# Minibinder mutations against a DUF2171 domain-containing protein

The target was a DUF2171 domain-containing protein from Moraxellaceae.

Target sequence: MDLAEQLAVFAEKGNQQRIHLTDGRTLQGWIMEIREDDLLMSTGFSEKQGKDDWIPFTSIHLDQLQYWDTQQSLWAPFTIDPQ

Starting binder sequence: QRPLTPEEAERDAEAAEIFKGAAGEIIAEARRRGIPAERLFAALLALLREASRYLSPEKIRVLVSVIIEHAGLSLDQKRRLHEERLRIEERMAQ

Predicted complex (target, then binder):
Amino acid sequence: MDLAEQLAVFAEKGNQQRIHLTDGRTLQGWIMEIREDDLLMSTGFSEKQGKDDWIPFTSIHLDQLQYWDTQQSLWAPFTIDPQ
Amino acid sequence: QRPLTPEEAERDAEAAEIFKGAAGEIIAEARRRGIPAERLFAALLALLREASRYLSPEKIRVLVSVIIEHAGLSLDQKRRLHEERLRIEERMAQ
């Protein structure tokens, strides 16, 4: 699987996704769309204004992907295969 | 867009709780009855459209988040839900 295909699988894991950006931000919410080189992340709806941001894959720490596992009530890691 | 008055904000919050509850009940009943995933999604989308007549854009976003959190949507369904939310927000801005 290429990177975009693997991130599409990640986007269907759990009911929330968490990603850590190379600029130090942590985004938590829902991946709504995957494109060739970026993904759409929706966040912040516990605040008065949620945000939708297109996030380049190059700005994501791909070894720190997490999703909310509702059965275990914990953030579980998702592993990208470097192949 | 102008800020809501305190009375308007209270009504908006009350309506949001009603629609969040309705979404939860639809999801629970669909799971209990084994309703196909696409029929559940269609019902939730219809609920979101109806809710847009009563809720502020802020509360529509909250309702969308509740749906995504609890309904187990595929990526395609999340994309379609996001597109519908954008259409609703565009209509509200007019």
């Amino acid at each position: 699987m290429d990177l975009a295909e693997q991130l599409a699988v990640f986007a269907e894991k759990g009911n929330q996704q968490r990603i850590h950006l190379t600029d130090g931000r942590t985004l938590q919410g829902w991946i709504m769309e995957i494109r060739e080189d970026d993904l759409l992340m929706s966040t912040g709806f516990s605040e008065k204004q949620g945000k939708d941001d297109w996030i380049p894959f190059t700005s994501i720490h791909l070894d720190q992907l997490q999703y909310w596992d509702t059965q275990q009530s914990l953030w579980a890691p998702f592993t990208i295969d470097p192949q | 867009q102008r800020p809501l008055t305190p009375e308007e904000a209270e009504r908006d919050a009350e309506a949001a709780e009603i629609f969040k509850g309705a979404a939860g009940e639809i999801i629970a009943e669909a799971r209990r009855r084994g309703i196909p995933a696409e029929r559940l999604f269609a019902a939730l989308l219809a609920l979101l459209r109806e809710a847009s007549r009563y809720l502020s854009p802020e509360k529509i976003r909250v309702l969308v988040s509740v749906i995504i959190e609890h309904a187990g949507l595929s990526l395609d369904q999340k994309r379609r839900l996001h597109e519908e939310r954008l259409r609703i927000e565009e209509r509200m801005a007019q």

All structures and effects on binding were computed, and none was measured.

## A9→E and K78→R

With A9→E in helix 1 and K78→R in helix 4, the first candidate was predicted to bind far better than the starting binder. A9 had made no stable contact, whereas E9 formed a salt bridge with target K48. R78 kept the lysine's hydrogen bonds to the backbone of target A11 and I31 and its contact with M32, and added a hydrogen bond to target Q17. Either new interaction could have helped, and neither mutation was tested alone. Both were carried forward in the template, the best design so far and the basis for further mutations.

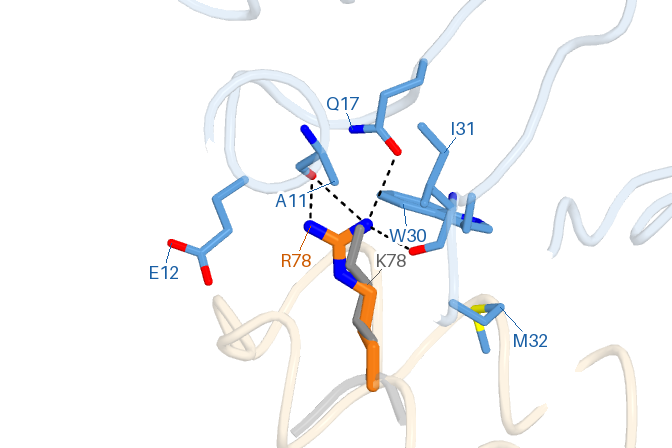
K78→R beside target A11, E12, Q17, W30, I31 and M32, with the old side chain gray, the new one orange and target residues blue. Throughout, dashed lines are the polar contacts of just the one model drawn; a bond that most other predictions lack is treated as absent in the text.

## R85→K

Making R85→K in helix 4 gave a candidate predicted to bind more weakly than the template. Both side chains formed a salt bridge with target D52, so the contacts did not readily explain the difference. Arginine's broad guanidinium group may have met the carboxylate with better geometry than lysine's amine. R85 stayed.

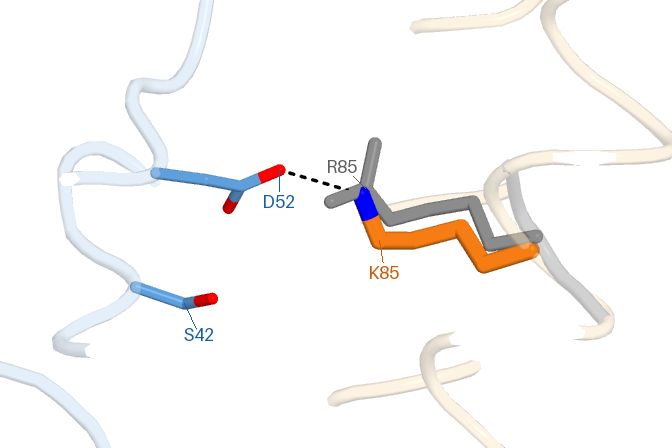
Binder R85→K with target S42 and D52.

## E58→N and E69→T

The helix 3 pair E58→N and E69→T was predicted to bind worse. E58 had rested against target K48 and E69 against target W30. Their replacements instead made backbone-mediated hydrogen bonds with target E47 and N15, respectively. Binder R61 also left target F45 and engaged K51, while binder S65 met target W30. The new contacts may not have repaid the lost packing, but the mutations' effects could not be separated. Neither was kept.

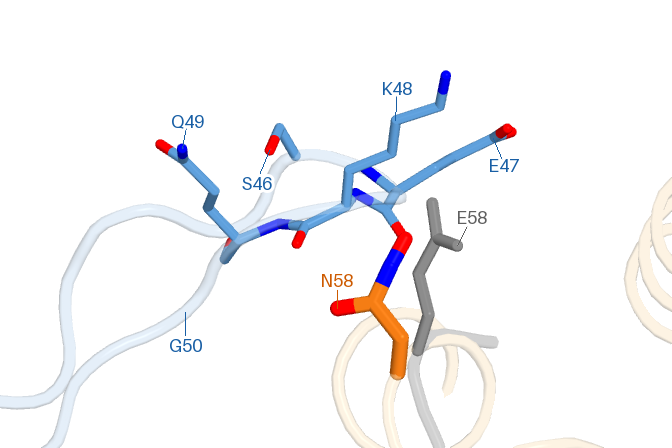
Binder E58→N beside target S46, E47, K48, Q49 and G50.

## R78→L

The candidate carrying R78→L in helix 4 was predicted to bind far more weakly. It could not be placed reliably on the target, leaving no new contacts to interpret. A leucine side chain cannot donate the hydrogen bonds that arginine had made to target A11, I31 and Q17, which suggested that a polar anchor had been lost. The template kept R78.

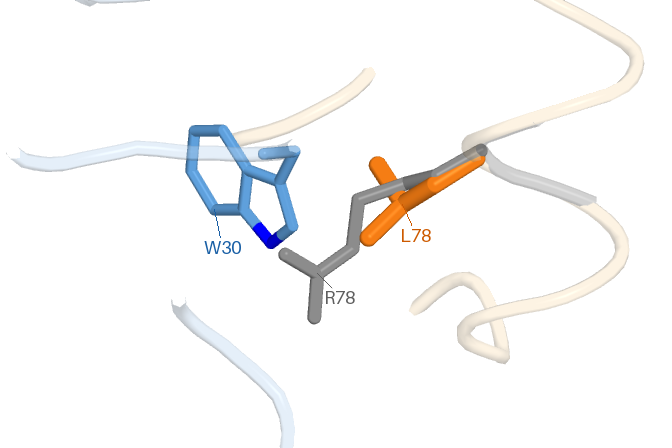
R78→L near target W30, with the old binder laid onto the new pose.

## S65→G

After S65→G in helix 3, the binder was predicted to bind more tightly. Serine had leaned on target F45, while glycine only grazed F45 and W30. Around it, binder V64 gained contact with target F45, and binder R61 and E69 gained backbone-mediated hydrogen bonds with target K51 and N15, although binder L75 lost its packing against target E12. Removing the side chain probably let the helix settle closer to the aromatic surface. This candidate became the template.

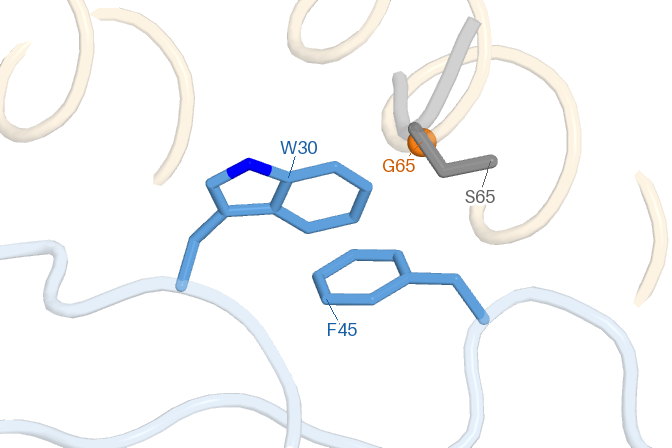
Binder S65→G facing target W30 and F45.

## L75→V

L75→V, in helix 4, produced a candidate predicted to bind far worse than the new template. Leucine had spanned a hydrophobic patch formed by target A8 and A11 on a helix and I31, M32 and I34 on a strand. Valine kept the backbone hydrogen bond to target E12 but lay against only A11 and E12. It was probably too short to reach the strand, and its branched shape also suits helices less well. L75 was retained.

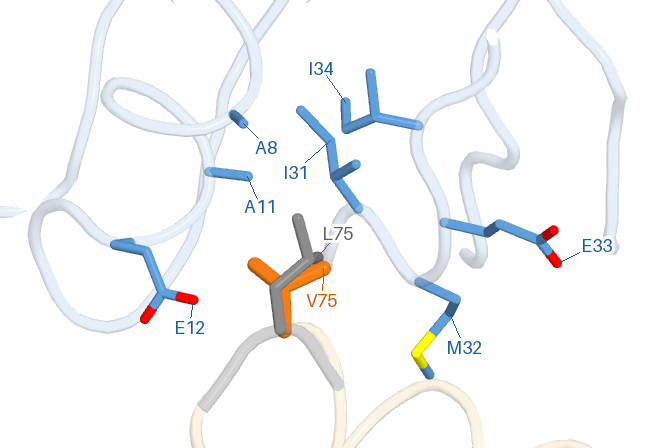
Binder L75→V among target A8, A11, E12, I31, M32 and I34.

## L75→G

With L75→G at the same position, the binder was predicted to bind much more weakly. No dependable bound arrangement emerged. Glycine offered nothing to fill the space between the target's helix and strand, and its flexibility may also have loosened binder helix 4. The mutation was dropped.

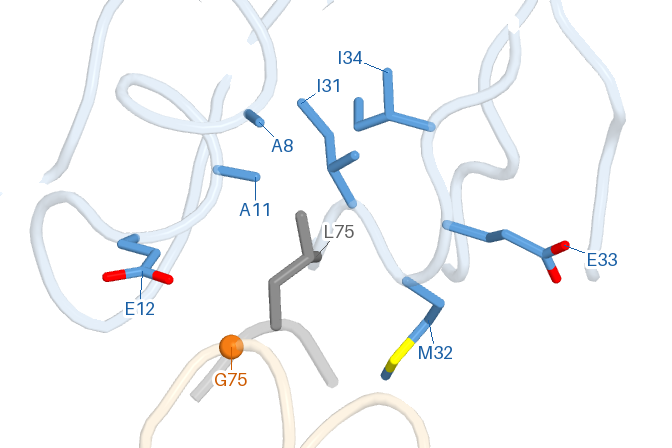
Binder L75→G with target A8, A11, E12 and I31 through I34.

## E69→V and R78→V

A candidate combining E69→V in helix 3 with R78→V in helix 4 was predicted to bind far worse. V69 lost the backbone hydrogen bond to target N15 and the contact with W30, merely brushing N15 and Q16. V78 touched target W30 but lacked arginine's hydrogen bonds to the target backbone. The binder shifted, taking L75 off target A8 and A11 and bringing binder E89 near the like-charged target D52. Losing R78 was a plausible cause, given R78→L, though E69→V may have contributed. Both were discarded.

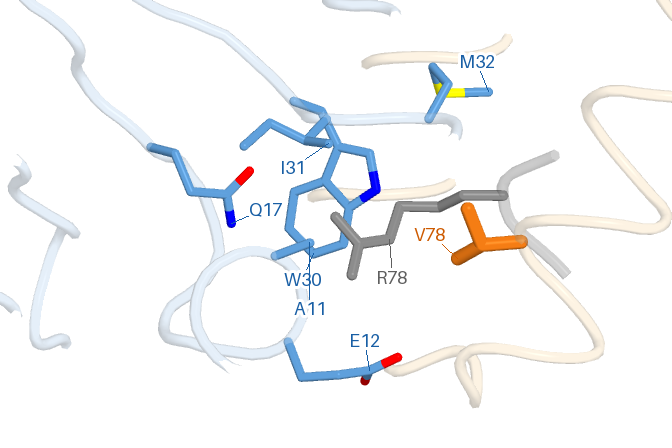
Binder R78→V with target A11, E12, Q17, W30, I31 and M32.

## R61→M and V64→M

Together, R61→M and V64→M in helix 3 left the binder predicted to bind far more weakly. R61 had hydrogen-bonded to the backbone of target T43 and K51, formed a salt bridge with D52, and lain along F45, G50 and K51. M61 preserved only the contacts with F45 and G50, and M64 scarcely reached target F45, where valine had sat. The missing polar network seemed the likelier cause, but neither mutation was isolated. The template was unchanged.

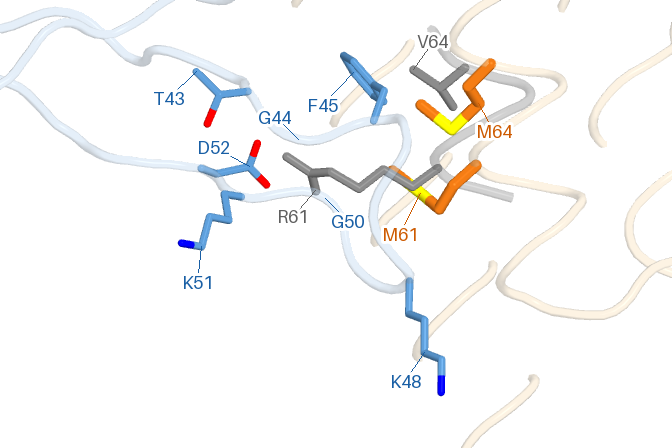
Binder R61→M and V64→M near target T43, F45, G50, K51 and D52.

## L75→M

The L75→M candidate was predicted to bind worse. Methionine kept all of leucine's partners and also lay against target E12 and E33, while binder E69 lost its backbone hydrogen bond to target N15. The local contacts alone did not account for the decline. A long hydrophobic chain apparently served better than valine or glycine, but methionine's flexibility may have made it costlier to hold in place than leucine, which remained.

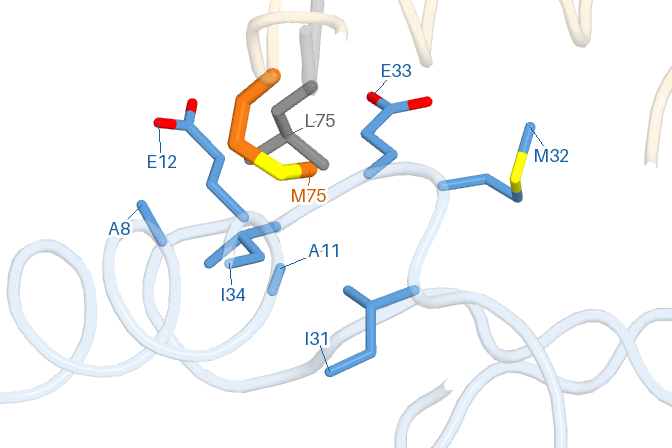
Binder L75→M against target A8, A11, E12 and I31 through I34.

## R61→K and R79→F

Pairing R61→K in helix 3 with R79→F in helix 4 gave a binder predicted to bind much worse. K61 replaced arginine's whole network with a hydrogen bond to the backbone of target G50. F79 behaved like R79, keeping the main-chain hydrogen bond with target M32 and the contact with E33. The contacts therefore pointed toward position 61, where positive charge alone seemed insufficient, although a cost from F79 could not be excluded. Neither mutation was adopted.

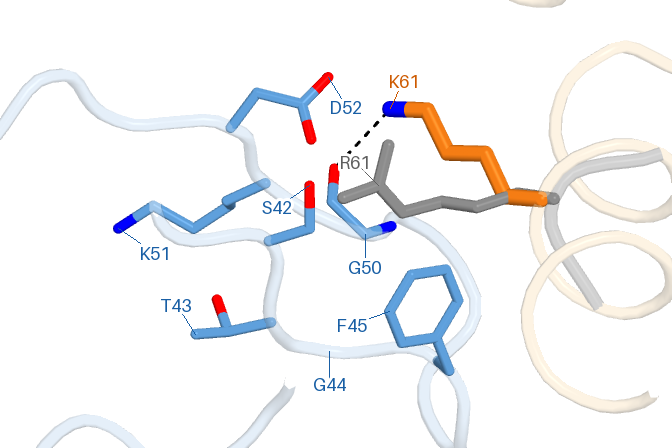
Binder R61→K beside target T43, F45, G50, K51 and D52.

## H82→A

With H82→A in helix 4, the candidate was predicted to bind far more weakly. Histidine had covered target M32, L40 and D52, and the alanine version had no trustworthy placement on the target. A methyl group was presumably too small to replace a ring that could lie against both hydrophobic and polar strand residues. H82 stayed.

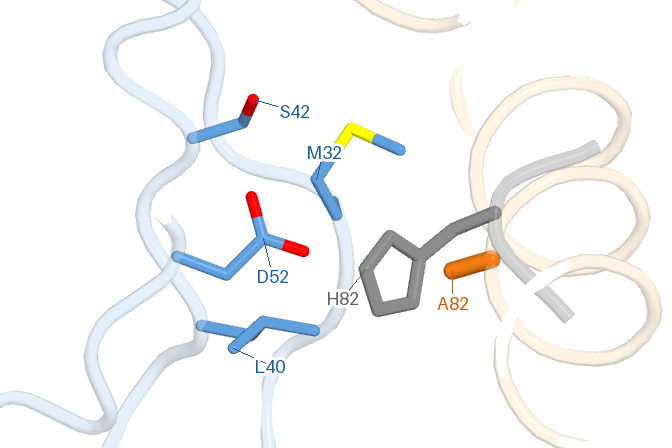
Binder H82→A facing target M32, L40, S42 and D52.

## R61→Y

R61→Y in helix 3 yielded a candidate predicted to bind worse. Tyrosine reproduced much of arginine's role, hydrogen-bonding to the backbone of target T43 and K51 and resting on G44, F45 and G50. The salt bridge with target D52, however, became a hydrogen bond. Keeping the polar contacts may have limited the damage, while the missing charge probably explained the remaining gap. The template kept R61.

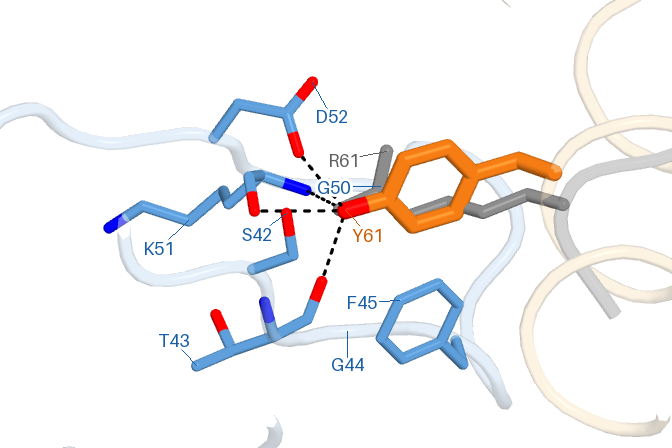
Binder R61→Y with target T43, G44, F45, G50, K51 and D52.

## G65→D

The binder bearing G65→D in helix 3 was predicted to bind more weakly. Aspartate made only glancing contact with target W30 and G44, while binder V64 came away from target F45 and binder H82 from target M32. As with serine, a side chain here may have held the helix off the surface, and a carboxylate is costly to strip of water beside aromatic rings. G65 was retained.

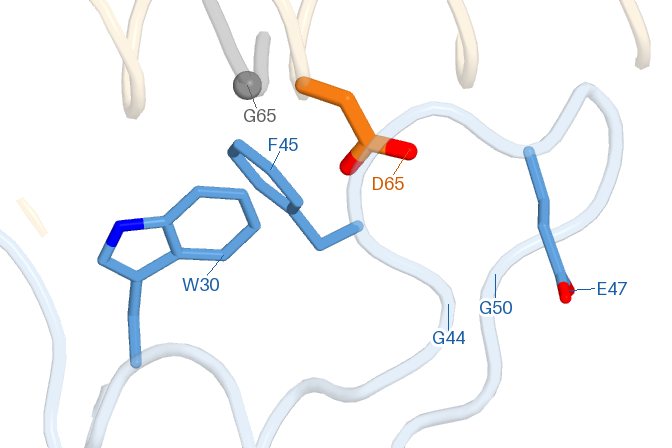
Binder G65→D near target W30, G44, F45, E47 and G50.

## R61→I

On its own, R61→I made a candidate predicted to bind far worse. Isoleucine touched only target F45, with no hydrogen bonds or salt bridge. Binder V64 also lost target F45, and binder H82 lost target D52. This supported the inference that position 61 needed both reach and polar groups, which tyrosine had partly supplied and a short hydrocarbon could not. The mutation was set aside.

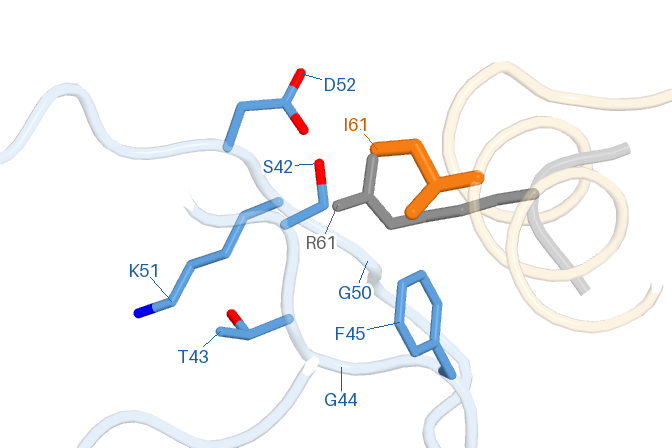
Binder R61→I beside target T43, F45, G50, K51 and D52.

## R85→V

After R85→V in helix 4, the binder was predicted to bind much more weakly. Valine made no lasting contact where arginine had formed a salt bridge with target D52. Binder H82 gained a hydrogen bond to D52, but binder R61 lost its hydrogen bonds to target T43 and K51 and its contact with G50. Alongside the milder result for lysine, this suggested that a positive charge at 85 mattered and might also steady R61. R85 remained in the template.

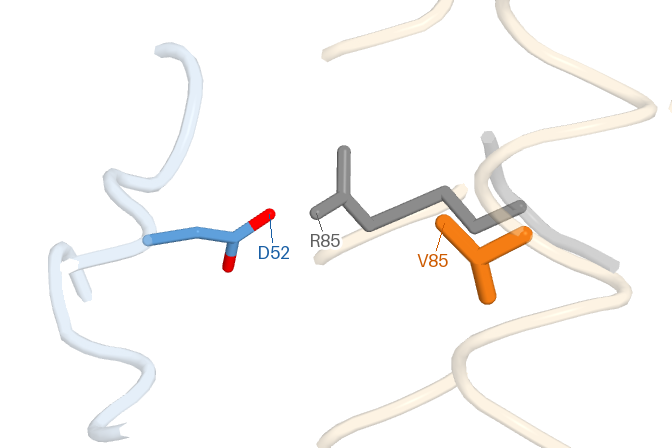
Binder R85→V opposite target D52.

## I68→L

The candidate with I68→L in helix 3 was predicted to bind better. Leucine kept isoleucine's contacts with target W30 and M32 and also reached F45, while binder R78 regained a hydrogen bond to target Q17 that had lapsed in the template. The two side chains are equal in size, but leucine branches farther from the backbone, which probably fitted this broad hydrophobic surface better. It also tends to favor helices. The candidate became the template.

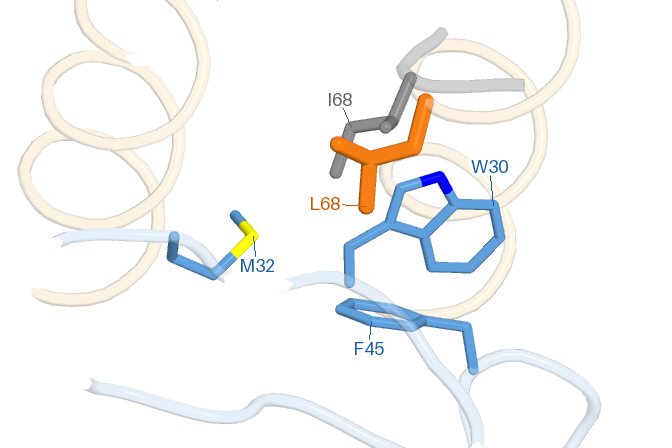
Binder I68→L against target W30, M32 and F45.

## K59→A

With K59→A in helix 3, the binder was predicted to bind about as well as the template. Neither residue held a persistent contact with the target. Elsewhere, binder R61 exchanged its polar bonds with target T43, K51 and D52 for a hydrogen bond to the G50 backbone, while binder V62 met target K48 and binder R85 met target F45. These changes may have offset one another or reflected variation in the modelled pose. K59 was kept.

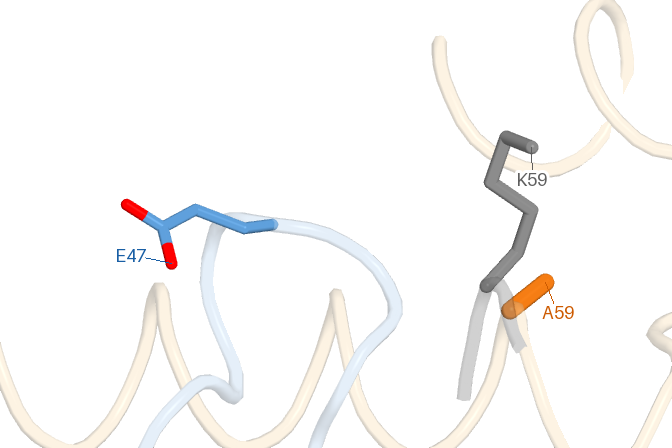
Binder K59→A with target E47.

## The resulting design

The best design overall was the I68→L candidate, which also carried A9→E, S65→G and K78→R. It was predicted to bind far more tightly than the starting binder, and its interface was modelled with confidence. R78 additionally formed a salt bridge with target E12 and touched W30. The early salt bridge between binder E9 and target K48 was absent from the final contacts, leaving its value uncertain.

Final binder sequence: QRPLTPEEEERDAEAAEIFKGAAGEIIAEARRRGIPAERLFAALLALLREASRYLSPEKIRVLVGVILEHAGLSLDQRRRLHEERLRIEERMAQ

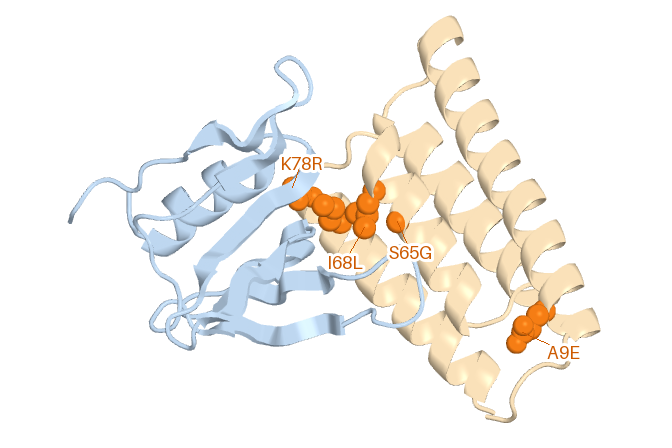
The final complex, with the target pale blue, the binder pale orange and side chains that differ from the start as orange spheres.

## What this target wants from a binder

The predictions favored a closely fitted hydrophobic center. Leucine at binder 68 bridged target W30, M32 and F45, with V64 also meeting F45 and glycine at 65 apparently allowing a close approach. Leucine at binder 75 filled the patch between target A8 and A11 and the I31 to I34 strand, and histidine at 82 covered target M32, L40 and D52.

Around that center, the predictions favored arginines. Binder R78 bonded to the backbone of target A11 and I31, binder R61 linked the backbone of target T43 and K51 with D52, and binder R85 also paired with D52.

The largest predicted losses came with shrinking binder 75 or 82, or placing aliphatic side chains at 61, 78 or 85. Even substitutes that kept most contacts, such as Y61, M75 and K85, were predicted to bind worse, as were serine and aspartate at 65. Binder position 59, which had no steady partner on the target, tolerated alanine.